The target is UPF0102 protein RUM_08570, from Bacillota.

Target sequence: MTIGKLGEIAVREYLVQQGCFVVQCNYHAAGGHHEEIDIIACDGKHLIFTEVKSRKEGAMVAAQLALTPQKRRRVLLCAQRFLMNHTSFACYQPRFDVACVTFRGRQVVGLEYYPNAFSLYDTAL

Starting minibinder sequence: GRRERLLRDAERKERRYQRLMAEFFEKFKEENGMSLSELNERSPEAKRAHEELTRAIREFHAAERRYLAA

Folding the sequences together gives this model.
Amino acid sequence: MTIGKLGEIAVREYLVQQGCFVVQCNYHAAGGHHEEIDIIACDGKHLIFTEVKSRKEGAMVAAQLALTPQKRRRVLLCAQRFLMNHTSFACYQPRFDVACVTFRGRQVVGLEYYPNAFSLYDTAL
Amino acid sequence: GRRERLLRDAERKERRYQRLMAEFFEKFKEENGMSLSELNERSPEAKRAHEELTRAIREFHAAERRYLAA
């Protein structure tokens, strides 16, 4: 059992504390094998697609926060598919966030949340 | 076994949360685009529903953590 799943729970709890609804966990687009969005949330104005990165305390961080251009594209396509299949969310502004959760063993010792980490127009990276 | 029972419990709690969320969005669909803070201030009914949703997802998260610890 991995700190990845525990990190996802921690970020969902963080988002609830910020006044968001968690719309869906671990969304897979139809036909996608490993193309998924970790968390879809709503704050009443935005539909928020959050990717969660879990790490152990002391690990190198900077490269792990960046998503590859390929991963960003897959997330954007997956989010588009979600919106096509859930038209009740069409009125909300999409937002793409990243969260980093730091663990000591199985205990969360840090959570960094980065709203607007990338956009639909961020295709170069 | 115990691990599978914990998984099914977490899945039941997730389904309950999803049902309550669907009911919430359907009931308050005319307030789409309003922040949850604004909606809670204007509607005691929405505030109560939001509190129930918050309890339901916390129950799901607790069940999920029990499964992950097993």

All structures and outcomes here are computed predictions, and none has been measured in an experiment.

Round 1 changes binder Asn32 to Asp and His61 to Asp. One would expect this variant to bind far more weakly than the starting design, which remains the running best. Asn32 lies against target Cys91 and hydrogen-bonds to Tyr92, while binder His61 touches target Ile9, Arg12 and Glu13 and hydrogen-bonds to that arginine. The variant cannot be placed reliably on the target, so its new contacts are unknown.

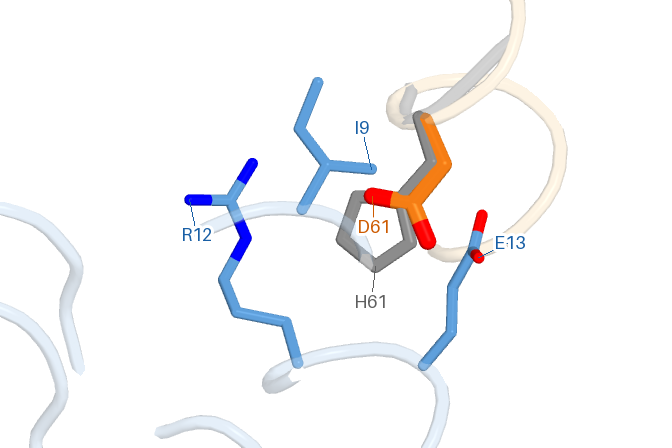
His61 to Asp, overlaid on the earlier pose, with the old side chain gray, the new one orange and target Ile9, Arg12 and Glu13 blue. Dashes in these pictures mark polar contacts in a single prediction; the discussion ignores those that don't recur across predictions.

Round 2 brings us to Gly33 to Gln and Glu64 to Tyr. The pair is predicted to hurt binding badly and is dropped. Gly33 makes a backbone hydrogen bond with target Gly44, and binder Glu64 meets target Ile9 and forms a salt bridge with Arg12. No dependable complex emerges. Tyrosine cannot supply the charge, and glutamine may restrict a loop shape that glycine allows.

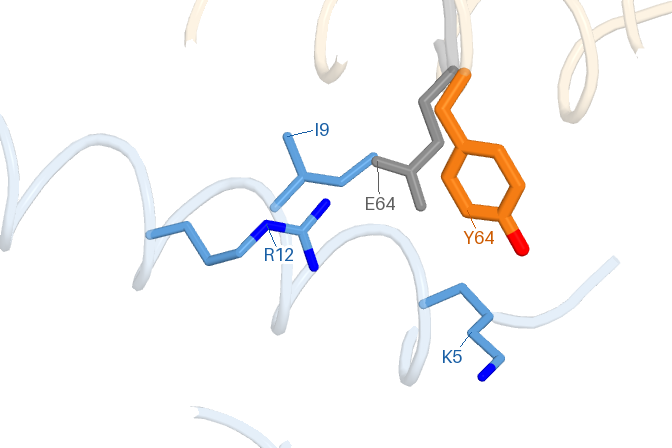
Glu64 to Tyr, overlaid on the earlier pose, with target Lys5, Ile9 and Arg12.

Under round 3's Phe25 to Leu and Asn32 to Ala, predicted affinity goes up sharply, and the variant becomes the running best. Leu25 keeps the contacts with target Phe21 and Phe89, while Ala32 rests against target Tyr92 without the old hydrogen bond. Binder Met21 now reaches target Phe21 as binder His50 and Leu53 leave it. Smaller nonpolar side chains may fit this aromatic patch better, though neither mutation can be credited alone.

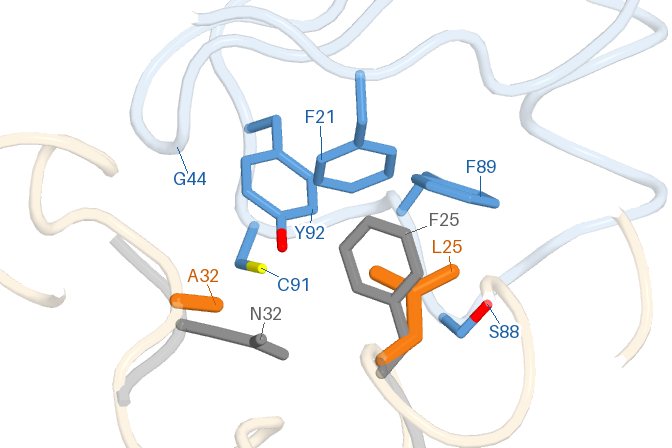
Phe25 to Leu and Asn32 to Ala, with target Phe21, Phe89, Cys91 and Tyr92.

Round 4 changes Ser35 to Leu and Leu68 to Tyr. One would expect tighter binding than with the running best, and both mutations carry forward. Ser35 touches target Lys45, and leucine adds Asp43. Leu68 touches target Lys5, and tyrosine adds Ile9. The larger side chains plausibly cover more surface, although binder Leu36 loses target Cys20.

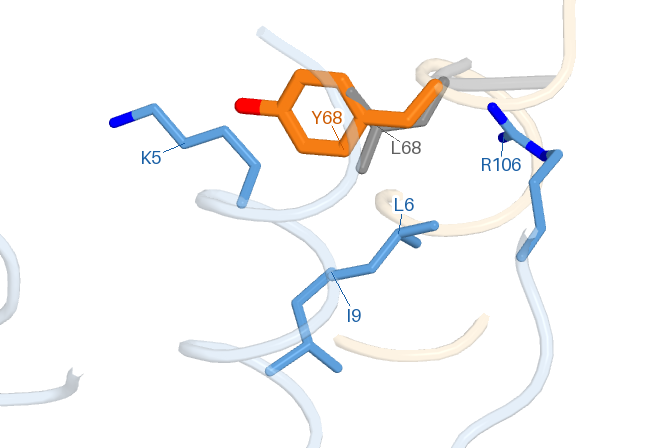
Leu68 to Tyr, with target Lys5, Leu6, Ile9 and Arg106.

Consider round 5, Leu25 to Ile and His50 to Leu. The pair hurts modelled binding severely and is not kept. Leu25 sits against target Phe21 and Phe89, and binder His50 against target Gly19. Isoleucine branches closer to the backbone and may fit the rings less well, but the variant's placement is too uncertain to tell.

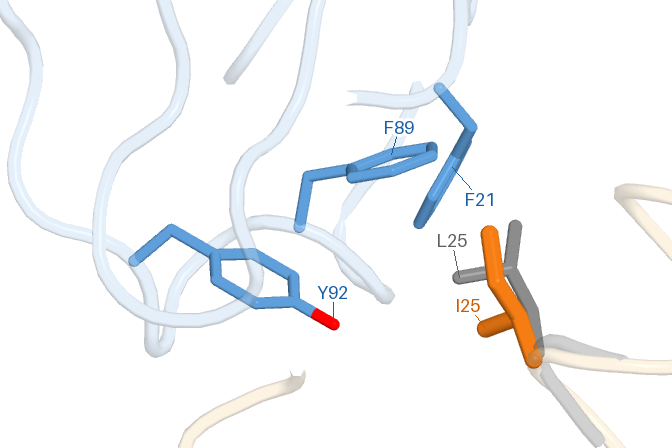
Leu25 to Ile, overlaid on the earlier pose, with target Phe21, Phe89 and Tyr92.

Under Phe24 to Glu and Tyr68 to His in round 6, computed affinity falls steeply, so the running best stands. Phe24 contacts target Phe21, and binder Tyr68 covers target Lys5 and Ile9. The variant has no trustworthy pose, but putting a carboxylate against a nonpolar ring is a likely cost.

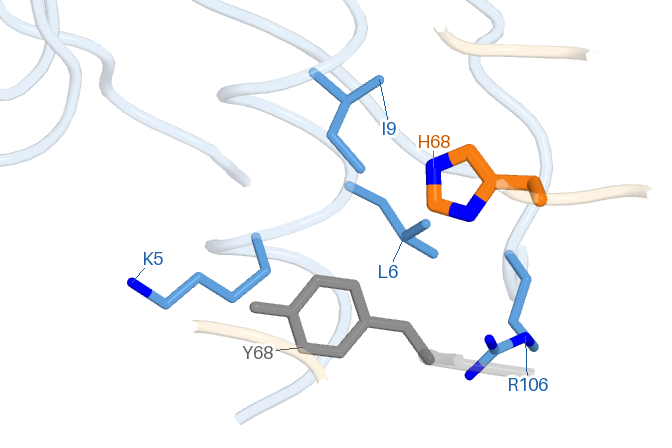
Tyr68 to His, overlaid on the earlier pose, with target Lys5, Leu6, Ile9 and Arg106.

Round 7 changes Leu35 to Ile and Glu64 to Asp. One would expect much weaker binding, and neither is kept. Leu35 lies along target Asp43 and Lys45, while binder Glu64 touches target Ile9 and pairs with Arg12. Aspartate keeps the charge but may be too short for that salt bridge, a guess in the absence of a reliable complex.

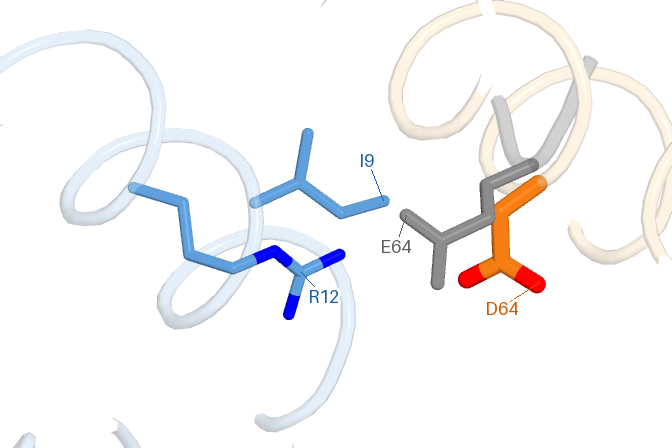
Glu64 to Asp, overlaid on the earlier pose, with target Ile9 and Arg12.

Round 8 turns to Phe24 to Leu and Met34 to Leu. They are predicted to hurt binding greatly and are discarded. Leu24 only grazes target Phe21, which the original ring presses against. Binder residue 34 loses its backbone hydrogen bond to target Gly44 and just skims that loop. Since leucine has the same backbone groups as methionine, the loss suggests a shift in the binder's loop.

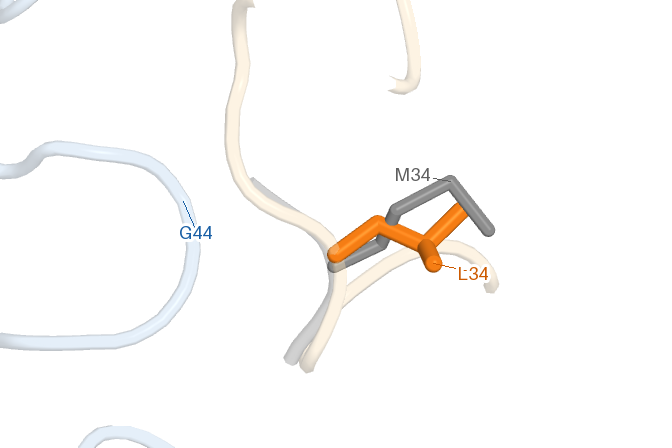
Met34 to Leu, with target Gly44.

Under round 9's Arg65 to Tyr and Tyr68 to Leu, predicted affinity holds roughly steady, and the running best is unchanged. Tyr65 gives up the salt bridge to target Glu13 but keeps Ile9 and adds Leu6. Binder Leu68 keeps target Lys5 and trades Ile9 for Met1. New nonpolar contacts may offset the losses.

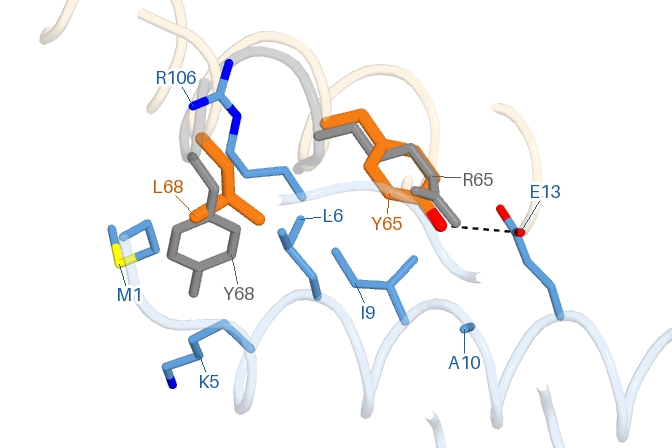
Arg65 to Tyr and Tyr68 to Leu, with target Met1, Lys5, Leu6, Ile9 and Glu13.

Round 10 changes Phe24 to Met and Leu25 to Glu. One would expect the variant to bind far more weakly, and it is set aside. Both original residues touch target Phe21, and Leu25 also meets target Phe89. No convincing pose results, perhaps because burying glutamate among these rings would strip water from its charge.

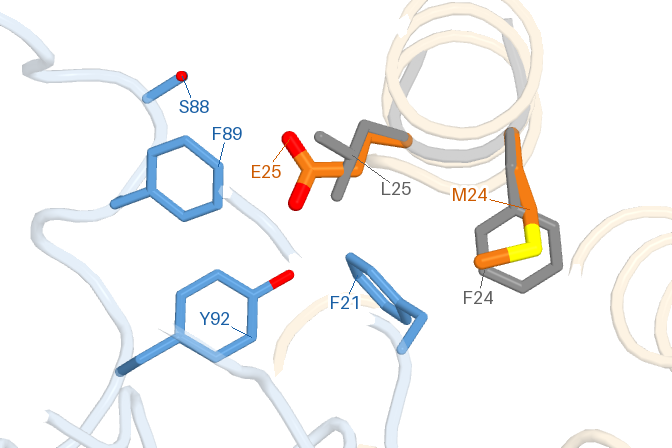
Phe24 to Met and Leu25 to Glu, overlaid on the earlier pose, with target Phe21, Phe89 and Tyr92.

Take round 11, Arg58 to Glu and Arg65 to Pro. The pair does heavy damage to predicted binding and is dropped. Arg58 merely brushes target Val16 and Gln17, whereas Arg65 lies on target Ile9 and pairs with Glu13. The new contacts are uncertain, but proline lacks a backbone amide hydrogen and probably disturbs the binder's third helix.

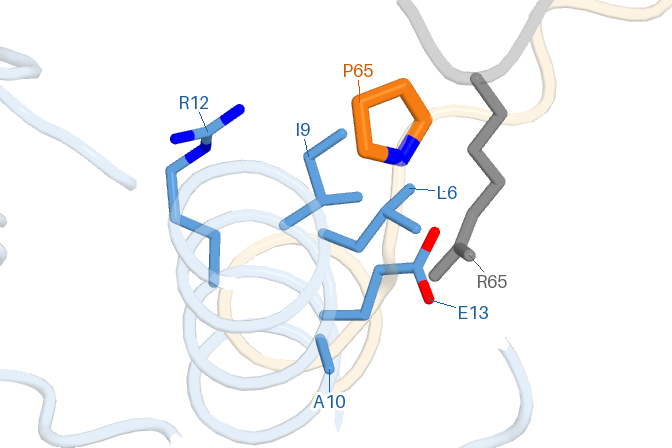
Arg65 to Pro, overlaid on the earlier pose, with target Leu6, Ile9, Arg12 and Glu13.

Under Leu25 to Ile and Tyr68 to Glu in round 12, modelled affinity drops a long way, and neither is retained. Ile25 still touches target Phe21 and Phe89, while binder Glu68 keeps target Lys5 and swaps Ile9 for Met1. Elsewhere, binder Tyr17 and Met34 lose hydrogen bonds to the backbone of target Val22 and Gly44, respectively, suggesting that the effect spreads across the interface.

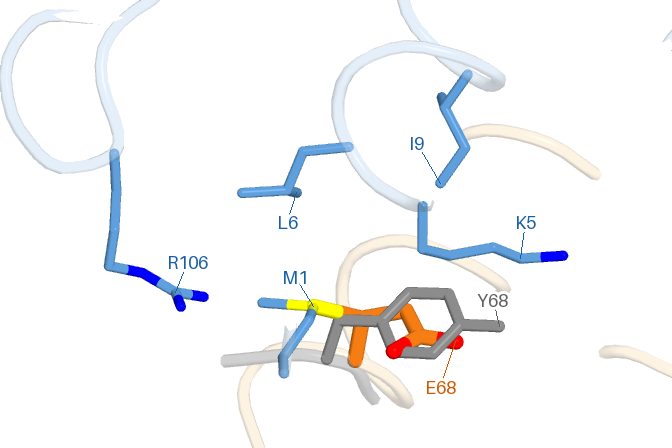
Tyr68 to Glu, with target Met1, Lys5, Leu6, Ile9 and Arg106.

Round 13 changes Leu35 to Gln and Glu64 to Ile. One would expect a much weaker hold on the target, so the running best stays. Leu35 contacts target Asp43 and Lys45, and binder Glu64 pairs with target Arg12. The variant's position is unresolved, but isoleucine cannot form that salt bridge, a plausible cost that also fits rounds 2 and 7.

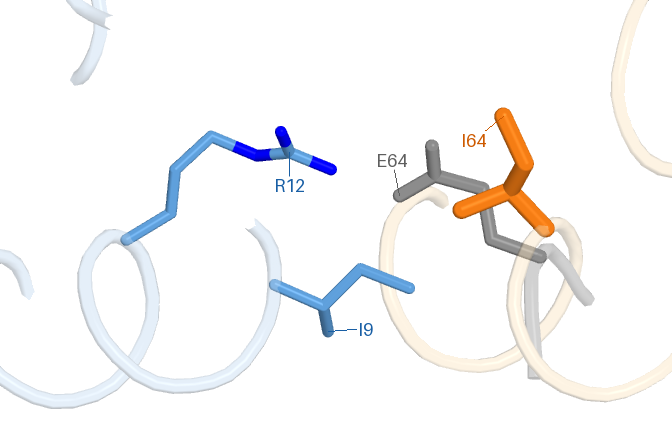
Glu64 to Ile, overlaid on the earlier pose, with target Ile9 and Arg12.

Round 14 concerns Phe60 to Trp and His61 to Asp. They hurt computed binding severely and are not kept. Phe60 hardly reaches target Arg12, whereas tryptophan lies against both Arg12 and Cys25. Binder Asp61 replaces histidine's hydrogen bond to target Arg12 with a salt bridge, but also sits near the negative charge of target Glu13. That repulsion may outweigh the gains, along with contacts lost at target Phe21, Tyr92 and Gly44.

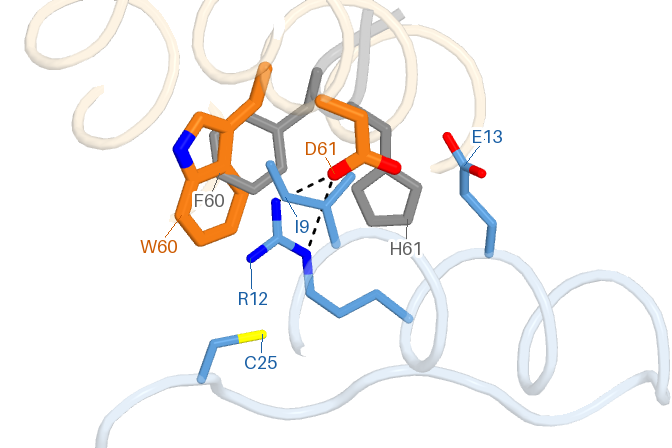
Phe60 to Trp and His61 to Asp, with target Ile9, Arg12, Glu13 and Cys25.

Under round 15's His50 to Thr and Ala69 to Glu, expected affinity stays about level, and the running best is retained. Residue 50 moves from target Gly19 to Phe21, and residue 69 turns a faint contact with target Arg106 into a hydrogen bond through its own backbone. Binder Met21 and Leu25 lose target Phe21, perhaps cancelling those gains.

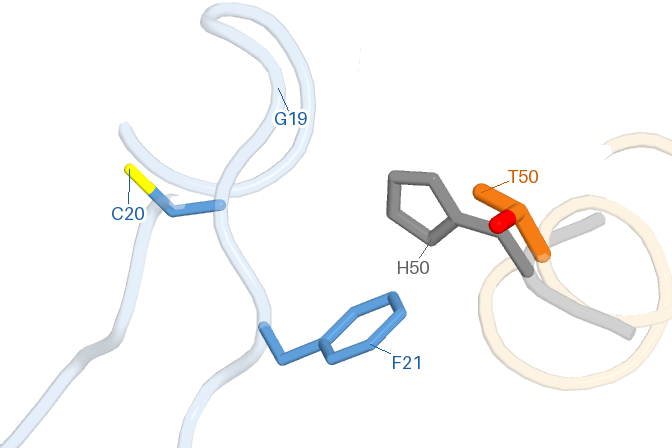
His50 to Thr, with target Gly19, Cys20 and Phe21.

Round 16 changes Met34 to Glu and Ile57 to Phe. One would expect far weaker binding, and both are dropped. Ile57 touches target Val16, and phenylalanine adds Val22, but binder Glu34 loses the backbone hydrogen bond to target Gly44, as leucine does in round 8. Binder His61 also loses its hydrogen bond to target Arg12. The extra packing apparently cannot compensate.

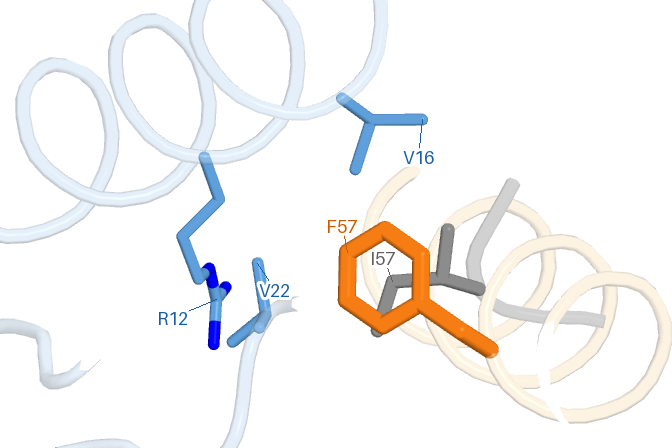
Ile57 to Phe, with target Arg12, Val16 and Val22.

Consider round 17, Gln18 to Lys and Leu35 to Pro. The pair is predicted to help binding, and the variant becomes the running best. Gln18 has no consistent partner, whereas Lys18 hydrogen-bonds to target Gln24. Binder Pro35 keeps target Lys45, lets go of Asp43 and may stiffen its own loop. Binder His50 gains a hydrogen bond to the backbone of target Gly19, while binder Tyr17 loses its bond to target Val22. Either mutation could be responsible.

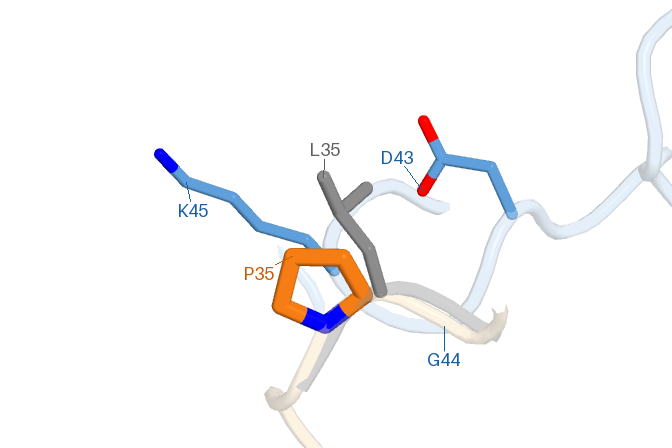
Leu35 to Pro, with target Asp43, Gly44 and Lys45.

Under Ala32 to Ile and Arg65 to Phe in round 18, predicted affinity goes down sharply, and neither carries forward. Residue 32 leaves target Tyr92 for Phe21 and Cys42. Residue 65 exchanges target Ile9 and the Glu13 salt bridge for Leu6, and binder Lys18 and Met34 lose their hydrogen bonds. Round 9 tolerates losing that salt bridge, so bulk at position 32 may be part of the problem.

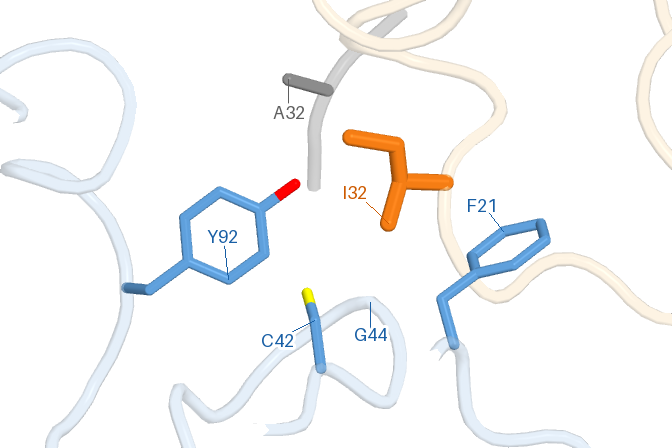
Ala32 to Ile, with the old binder overlaid on the new pose beside target Phe21, Cys42, Gly44 and Tyr92.

Round 19 changes Arg58 to Trp and Tyr68 to Glu. One would expect much weaker binding, and the running best stands. Arg58 rests on target Val16, while binder Tyr68 covers target Lys5 and Ile9 and hydrogen-bonds through its backbone to target Arg106. Glutamate may cover that isoleucine poorly, as in round 12, but without a credible pose the cause stays open.

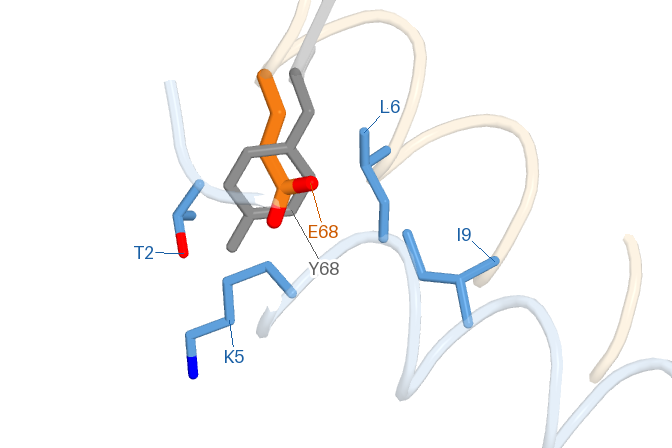
Tyr68 to Glu, overlaid on the earlier pose, with target Thr2, Lys5, Leu6 and Ile9.

The best design overall is the round 17 variant, which has a confidently modelled interface and is predicted to bind far better than the start. It carries Gln18 to Lys, Phe25 to Leu, Asn32 to Ala, Ser35 to Pro and Leu68 to Tyr.

Final sequence: GRRERLLRDAERKERRYKRLMAEFLEKFKEEAGMPLSELNERSPEAKRAHEELTRAIREFHAAERRYYAA

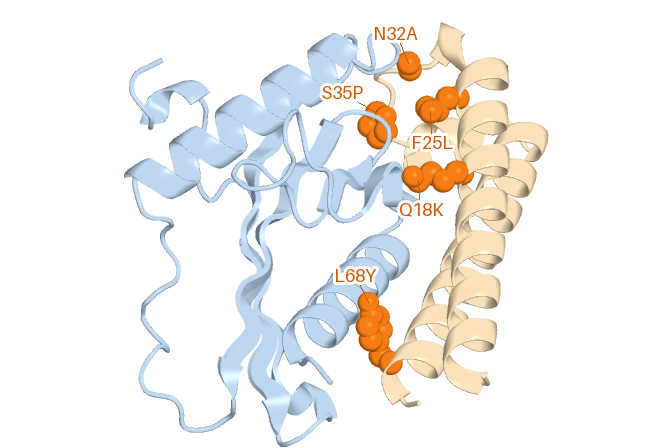
The whole final complex, with the target pale blue, the binder pale orange and side chains that differ from the start as orange spheres.

The predictions favor a close nonpolar fit around target Phe21, Phe89 and Tyr92. The binder supplies it with an aromatic Phe24, a medium-sized Leu25 and a small Ala32, supported by Met21, Leu36, Leu53 and Ile57. They also favor a loop whose Gly33, Met34 and Leu36 make backbone hydrogen bonds with target Gly44 and Asp43, with proline at binder position 35 and a lysine at 18 that reaches target Gln24. Along the target's helix, binder His61 and Glu64 hold Arg12 through a hydrogen bond and a salt bridge, while large side chains at 65 and 68 cover target Ile9 and allow some exchange.

Because mutations come in pairs, these preferences are inferences. The predictions argue against acidic residues at binder positions 24, 25, 61 and 68, isoleucine at 25 or 32, proline within the third helix, and replacing Gly33, Met34 or Glu64.